# Side-chain replacements in a minibinder against a Haloarculaceae death domain-containing protein

The target was a death domain-containing protein from Haloarculaceae.

Target sequence: MDPLTPFDDDLIEQAAAEAGLDAVTLRERLVDHHDHAATTPGIDELVMEWRRFLPYEPLVERTADAYLLAVESSIWTEFGQQLSLSDTELRAIKSVHDAQARRVVDGSNFDGYDAMVLRR

Starting binder sequence: SAEELKEEVIELFEKAEELFEKLKEKFKERMKKGDEDVDKEFKKEYYKLAEKMVRLHRRFKRMMRGKADEEEYEELIEKIREAIEEIKEML

Backbone model:
């Protein structure tokens, strides 16, 4: 399965343009984030652990293709650090996730948090 | 033996999880009371520790699927004991 299946191509292209990034580069960074989250023992287990230890319900919605998550900003910061992302790259990735999540569910589900979309 | 160390990891996680549940309840109660400035540092430390717990559990599951040696289990035990002390300090 393509790790970018949950994302609409137009949202990726728009975020790349707004960030001044090449769209191929942004797609590669989106895959890098997914692959890091999917590292053994996998995304299903990661979501389970977040549901266990976070003090709120991070799982907003399950679709056929994705988990839609509300995450504390430090979770994204840690991904950025582990992947050695520039601030620009991290912001662009986050904007794609946010835009896609808001196409699927009402944005009030993410108030106070950042959206994250992980392929299931 | 690696099997004995694995059993110790399981026992330590059970203790850490029990303590973390108490910390989570303390966090929820404190956030309801809403003292913004005092709670910023507590919130930061809570999420840092929650992320550590996630990383440690995922590391253990990865080690169980692979063939981790005794040194790897001893290192994990040390990190779980450290996490337990951090949780206790916040309780």

All structures and binding effects described here came from computation rather than measurement.

1. Y46V+R58F, both in the binder's second helix, made a far poorer predicted binder than the starting design, which remained the current lead. R58 had hydrogen-bonded to the backbone of target A37, T39 and G42, whereas phenylalanine, with no side-chain donor, touched only target P41. V46 still met target P55 but lost the tyrosine's hydrogen bond to the backbone of target F53. Either loss could have contributed.

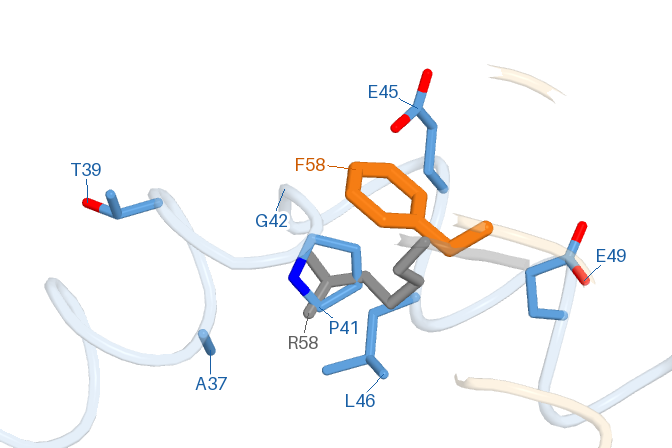
R58F near target A37, T39, P41 and G42, with the old side chain in gray, the new one in orange and target residues in blue. These views use one predicted model apiece and draw its polar contacts as dashes; the description keeps to bonds found in a majority of the models.

2. E17I+E51M was predicted to strengthen binding and became the current lead. In the first helix, position 17 traded a salt bridge with target R52 for nonpolar contact with target F53. In the second, E51 had hydrogen-bonded to target S74 but sat near the like charge of target E78. Neutral methionine lay against target S74, I75 and E78. Added nonpolar contact and relief of repulsion were both plausible reasons for the gain.

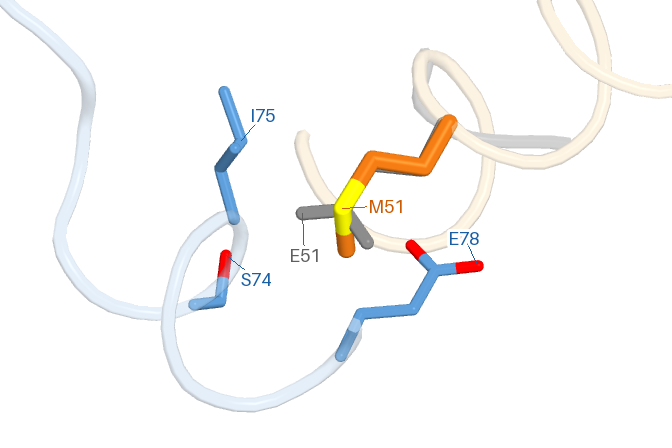
E51M beside target S74, I75 and E78.

3. R55E+R62W came out far behind the current lead in the prediction. R55 had formed a salt bridge with target E78, and R62 a hydrogen bond to the backbone of target T40. Neither new residue held a steady contact. Glutamate could not pair with another acid, and tryptophan apparently made a poor substitute for arginine's long, flexible donor.

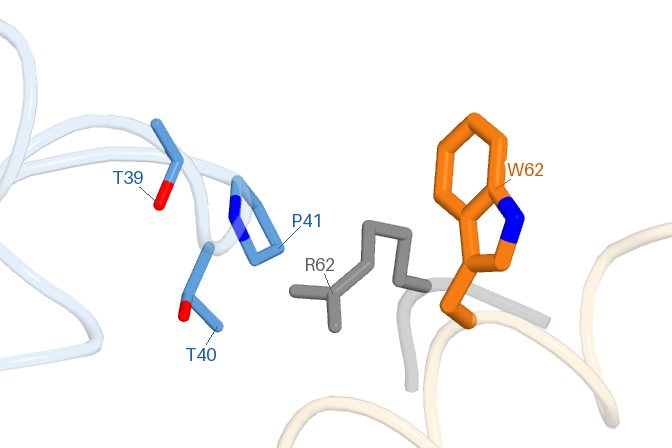
R62W near target T39, T40 and P41.

4. V54I+R58H was predicted to weaken binding greatly. The variant could not be placed reliably on the target, so its contacts were unknown. In the current lead, V54 nestled against target E49, W50 and F53, where an extra carbon may have been too much. Histidine may also have been too short to reach the target loop that R58 held.

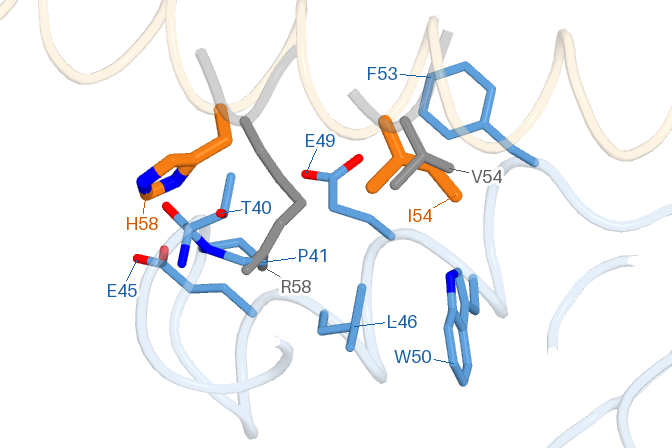
R58H and V54I with target P41, L46, E49, W50 and F53.

5. Y47F+V54L was a much poorer predicted binder. F47 kept the tyrosine's contacts with target L54, P55, Y56 and E72, and binder L54 kept the valine's partners. Elsewhere, binder H57 lost its hydrogen bond to target E49, and R58 its bond to the backbone of target A37. The larger leucine may have shifted the helix, though the contacts did not establish a cause.

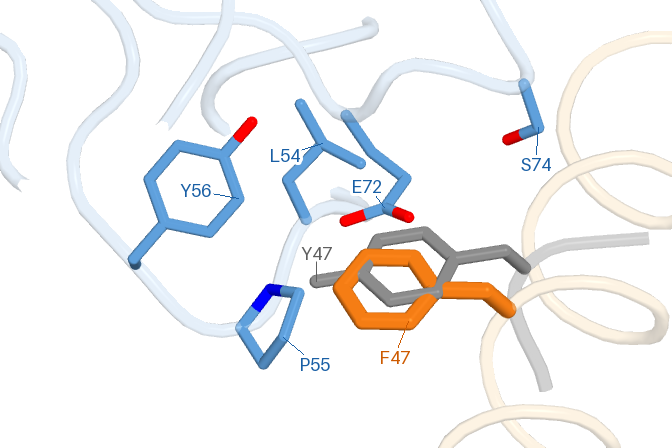
Y47F among target L54, P55, Y56 and E72.

6. With Y47F+R65V, predicted binding weakened sharply. F47 again kept the same neighbors, while position 65, which had only grazed target T40 and P41, now brushed T40 alone. Binder K24 and K28 lost contact with target P55. Both Y47F variants fared badly, hinting that the tyrosine hydroxyl mattered, but each carried a second replacement and no hydrogen bond from that hydroxyl was identified.

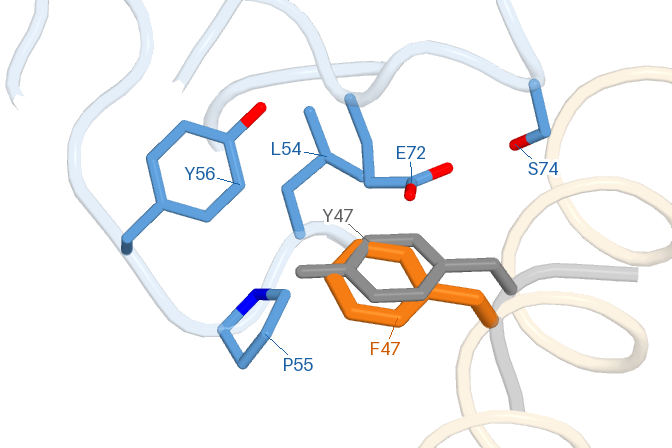
Y47F next to target L54, P55, Y56 and E72.

7. E21F+K24H+V54A fell far behind in the prediction and yielded no dependable binding arrangement. Binder E21 had only skimmed target R52, but K24 had hydrogen-bonded to that residue's backbone and touched target P55. Histidine may have lacked the reach, and alanine may have left a gap beside target W50 and F53. The separate effects could not be resolved.

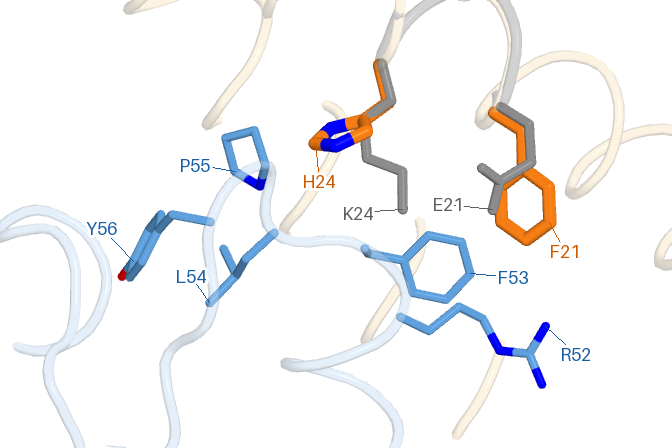
K24H and E21F near target R52, F53 and P55, with the variant laid onto the earlier design's pose.

8. Y47R+M53Y+R62N gave a far poorer predicted binder, whose position on the target was uncertain. It put a charge in place of the ring lying along target L54, P55 and Y56, and a rigid ring in place of the methionine touching target F53. It also shortened the donor that had reached the backbone of target T40. Any of these could have spoiled the fit.

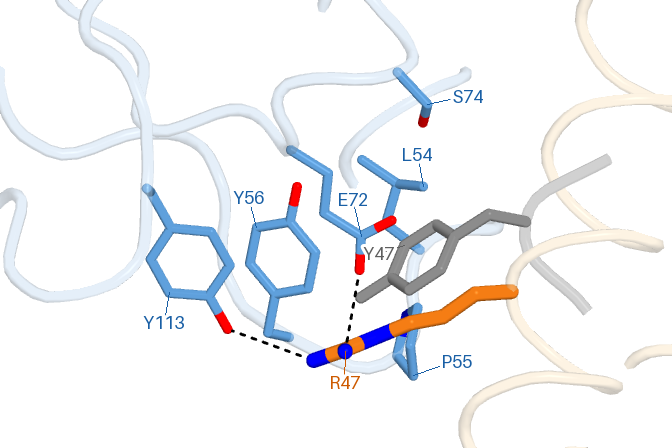
Y47R with target L54, P55, Y56 and E72.

9. K24R+F27L, both in the first helix, was predicted to weaken binding substantially. R24 preserved the hydrogen bond to the backbone of target R52, and both new residues still touched target P55, although binder K28 no longer did. Aromatic rings often stack well against proline, so losing F27 may have mattered, but the contacts did little to explain so large a drop.

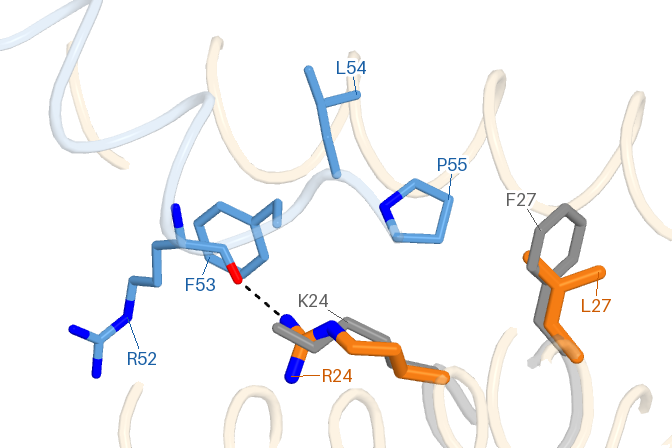
K24R and F27L beside target R52, F53 and P55.

10. Y47A+R58K trailed the current lead by a wide margin in the prediction, and no trustworthy complex emerged. Alanine removed the ring that had covered target L54, P55 and Y56. Lysine kept the charge at position 58, but probably could not reproduce the spread of backbone hydrogen bonds made by arginine's guanidinium group.

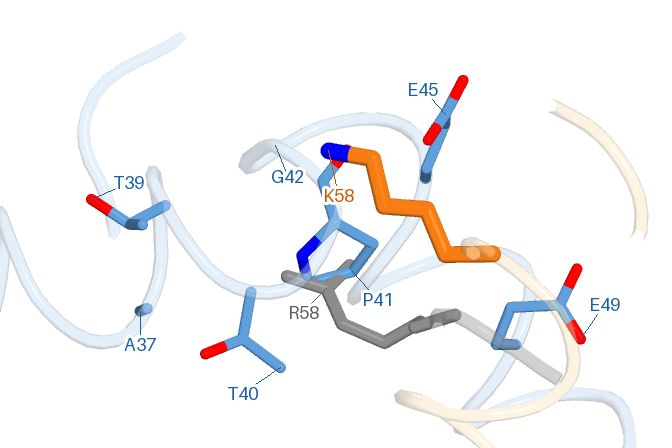
R58K near target A37, T39, P41, G42 and E49.

11. F27Y+R58Y+R65Y was a much poorer predicted binder. Y27 stayed against target P55, while Y65 made no lasting contact. Like phenylalanine before it, Y58 touched only target P41, giving up the backbone hydrogen bonds and the contacts with target L46 and E49. Binder R62 also lost its bond to target T40. A rigid ring seemed ill suited to position 58, though it was never tested alone.

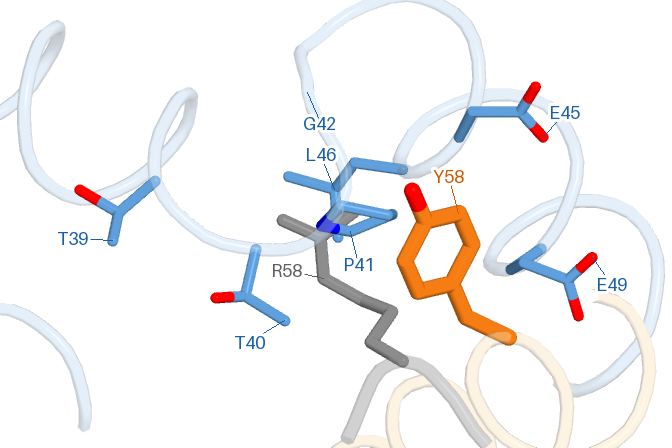
R58Y with target P41, G42, L46 and E49.

12. K61R+R65N came out behind in the prediction. K61 had formed salt bridges with target E45 and E49, whereas R61 kept the E45 bridge and the contact with target P41 but missed E49. N65 lost the arginine's faint contact with the target loop. Lysine's compact charged tip may have fitted better between the acids.

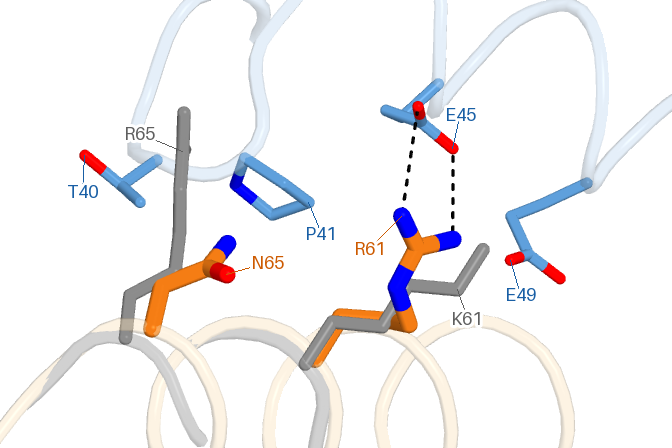
K61R and R65N near target T40, P41, E45 and E49.

13. E21V+R55I+R65K was predicted to weaken binding considerably. At positions 21 and 65, marginal contacts vanished or stayed marginal. The clearest change was at 55, where isoleucine gave up the salt bridge and only grazed target E78 and Q82. Together with the R55E variant, this suggested that target E78 favored a positive partner.

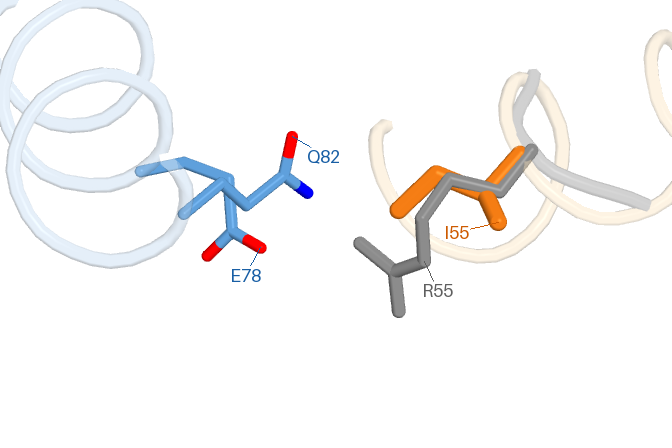
R55I beside target E78 and Q82.

14. Y46R+R55E produced a far poorer predicted binder, with no reliable placement on the target. Y46 had rested against target P55 and hydrogen-bonded to the backbone of target F53, so arginine brought a charge to a largely nonpolar patch. R55E again replaced the partner of target E78 with a potentially repulsive acid.

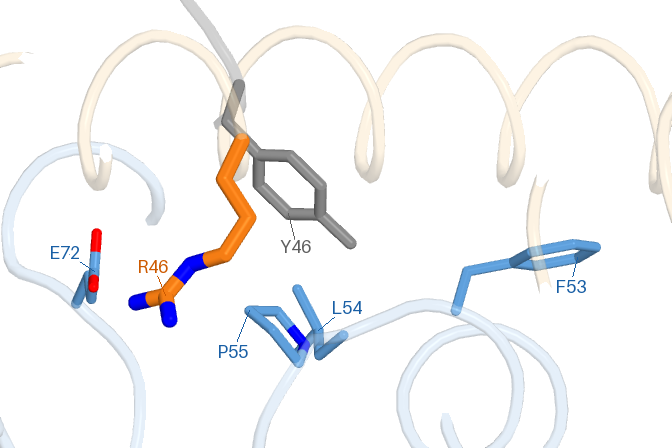
Y46R near target F53, L54, P55 and E72.

15. For M53R+R62L, the prediction was far behind the current lead, and the bound arrangement was doubtful. Binder M53 had provided nonpolar contact with target F53, where a charge might have been costly to bury. Leucine at 62 could not donate the side-chain hydrogen bond to the backbone of target T40.

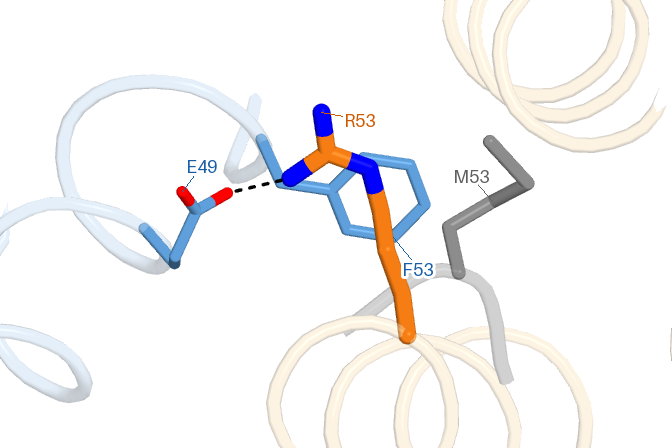
M53R with target E49 and F53.

16. Y46I+M51Q was a poorer predicted binder. Q51 formed hydrogen bonds with target S74 and E78 while still touching target I75. I46 kept contact with target P55 but lost the backbone bond to target F53, and binder K28, Y47 and R62 each lost an interaction. The new hydrogen bonds may not have repaid those losses or the cost of removing water from a polar side chain.

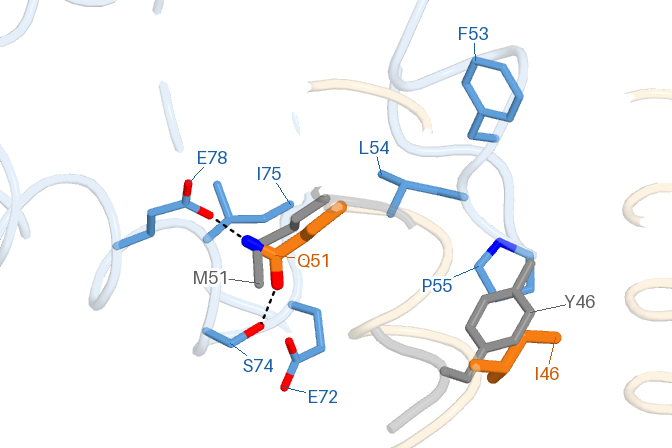
M51Q and Y46I near target F53, P55, S74, I75 and E78.

17. A50G+V54I+R65N was predicted to weaken binding severely and left the complex poorly defined. Binder A50 had only brushed target F53, but glycine tends to destabilize a helix. Isoleucine may again have crowded the site beside target W50 and F53, and asparagine shortened a residue at the interface edge. Every variant that altered V54 had fallen far behind, although always with other replacements present.

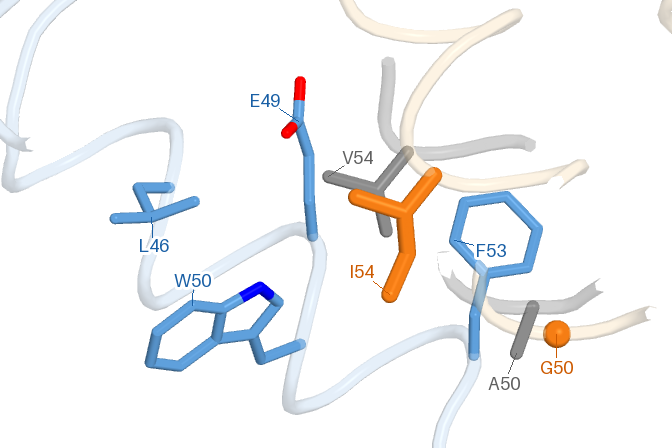
V54I and A50G beside target L46, E49, W50 and F53.

18. K24M+H57M+R58M came out ahead in the prediction and became the current lead. M24 exchanged a bond to the backbone of target R52 for contact with target F53, while keeping P55. M57 lay against target E49 without the histidine's hydrogen bond. M58 gave up arginine's backbone bonds but fitted against target P41, E45, L46 and E49. Meanwhile, binder R65 gained a hydrogen bond to the backbone of target P41 and a salt bridge with target E45, and Y46 lost its backbone bond. The bonds from R58 were thus dispensable in this setting, perhaps because flexible methionine filled the site as rings and lysine had not. No single replacement could be given the credit.

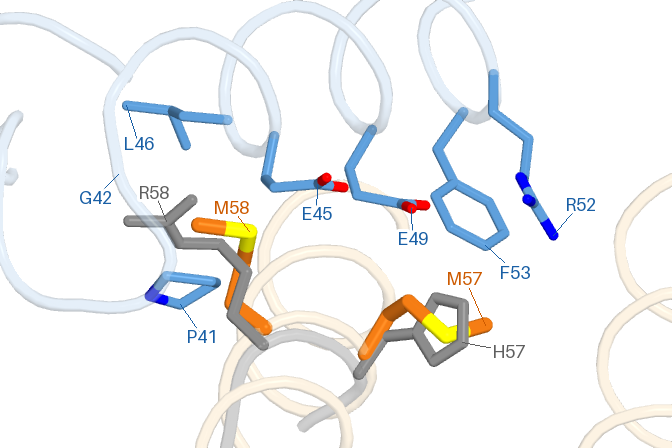
R58M and H57M among target P41, E45, L46, E49 and F53.

19. Y47D+M58R+E82K was a far poorer predicted binder than the current lead. D47 lost the ring's contacts and placed a negative charge near target E72. The restored R58 bonded to the backbone of target T39 and paired with target E49, and position 82, in the third helix, had no steady target contact before or after. Binder K43 gained a salt bridge with target E72, but M24 and K28 let go of target P55. Since arginine at 58 had served in earlier leads, Y47D was the likeliest main cause.

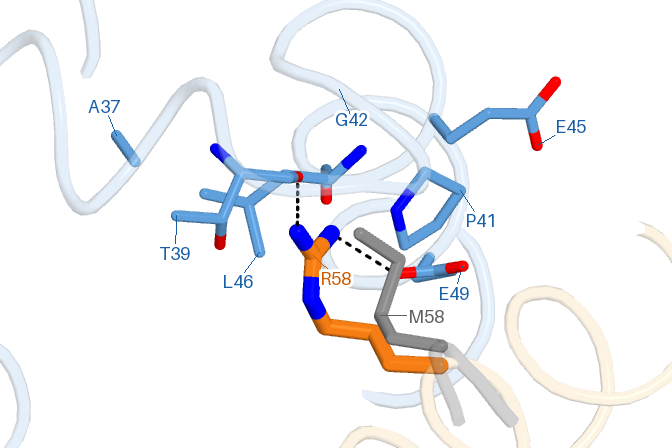
M58R near target T39, P41, L46 and E49.

The best design was variant 18, carrying E17I+K24M+E51M+H57M+R58M. It was a far better predicted binder than the starting design, and its interface was modelled with confidence.

Final binder sequence: SAEELKEEVIELFEKAIELFEKLMEKFKERMKKGDEDVDKEFKKEYYKLAMKMVRLMMRFKRMMRGKADEEEYEELIEKIREAIEEIKEML

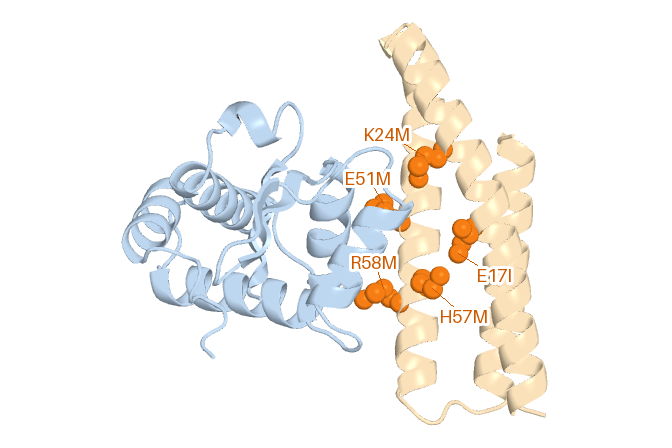
The whole final complex, with the target in pale blue, the binder in pale orange and side chains that differ from the start as orange spheres.

The predictions favored broad nonpolar coverage of target F53 and P55. Binder I17, F20, M24, M53 and V54 surrounded F53, while M24, F27, K28, Y46 and Y47 met P55. Tyrosine was preferred at 46 and 47, and valine at 54 appeared closely matched to the space by target W50. Flexible, neutral methionine suited position 51 by target I75, 57 by target E49, and 58 by target P41 and L46.

Around that core, the predictions favored positive side chains: binder R55 for target E78, K61 for target E45 and E49, R62 for the backbone of target T40, and R65 for target E45 and the P41 backbone. They disfavored acids facing target E72 or E78, charges at 46, 47 or 53, rings at 58, and any change in size at 54. Because replacements always came in groups, these preferences remained inferences from patterns across the variants.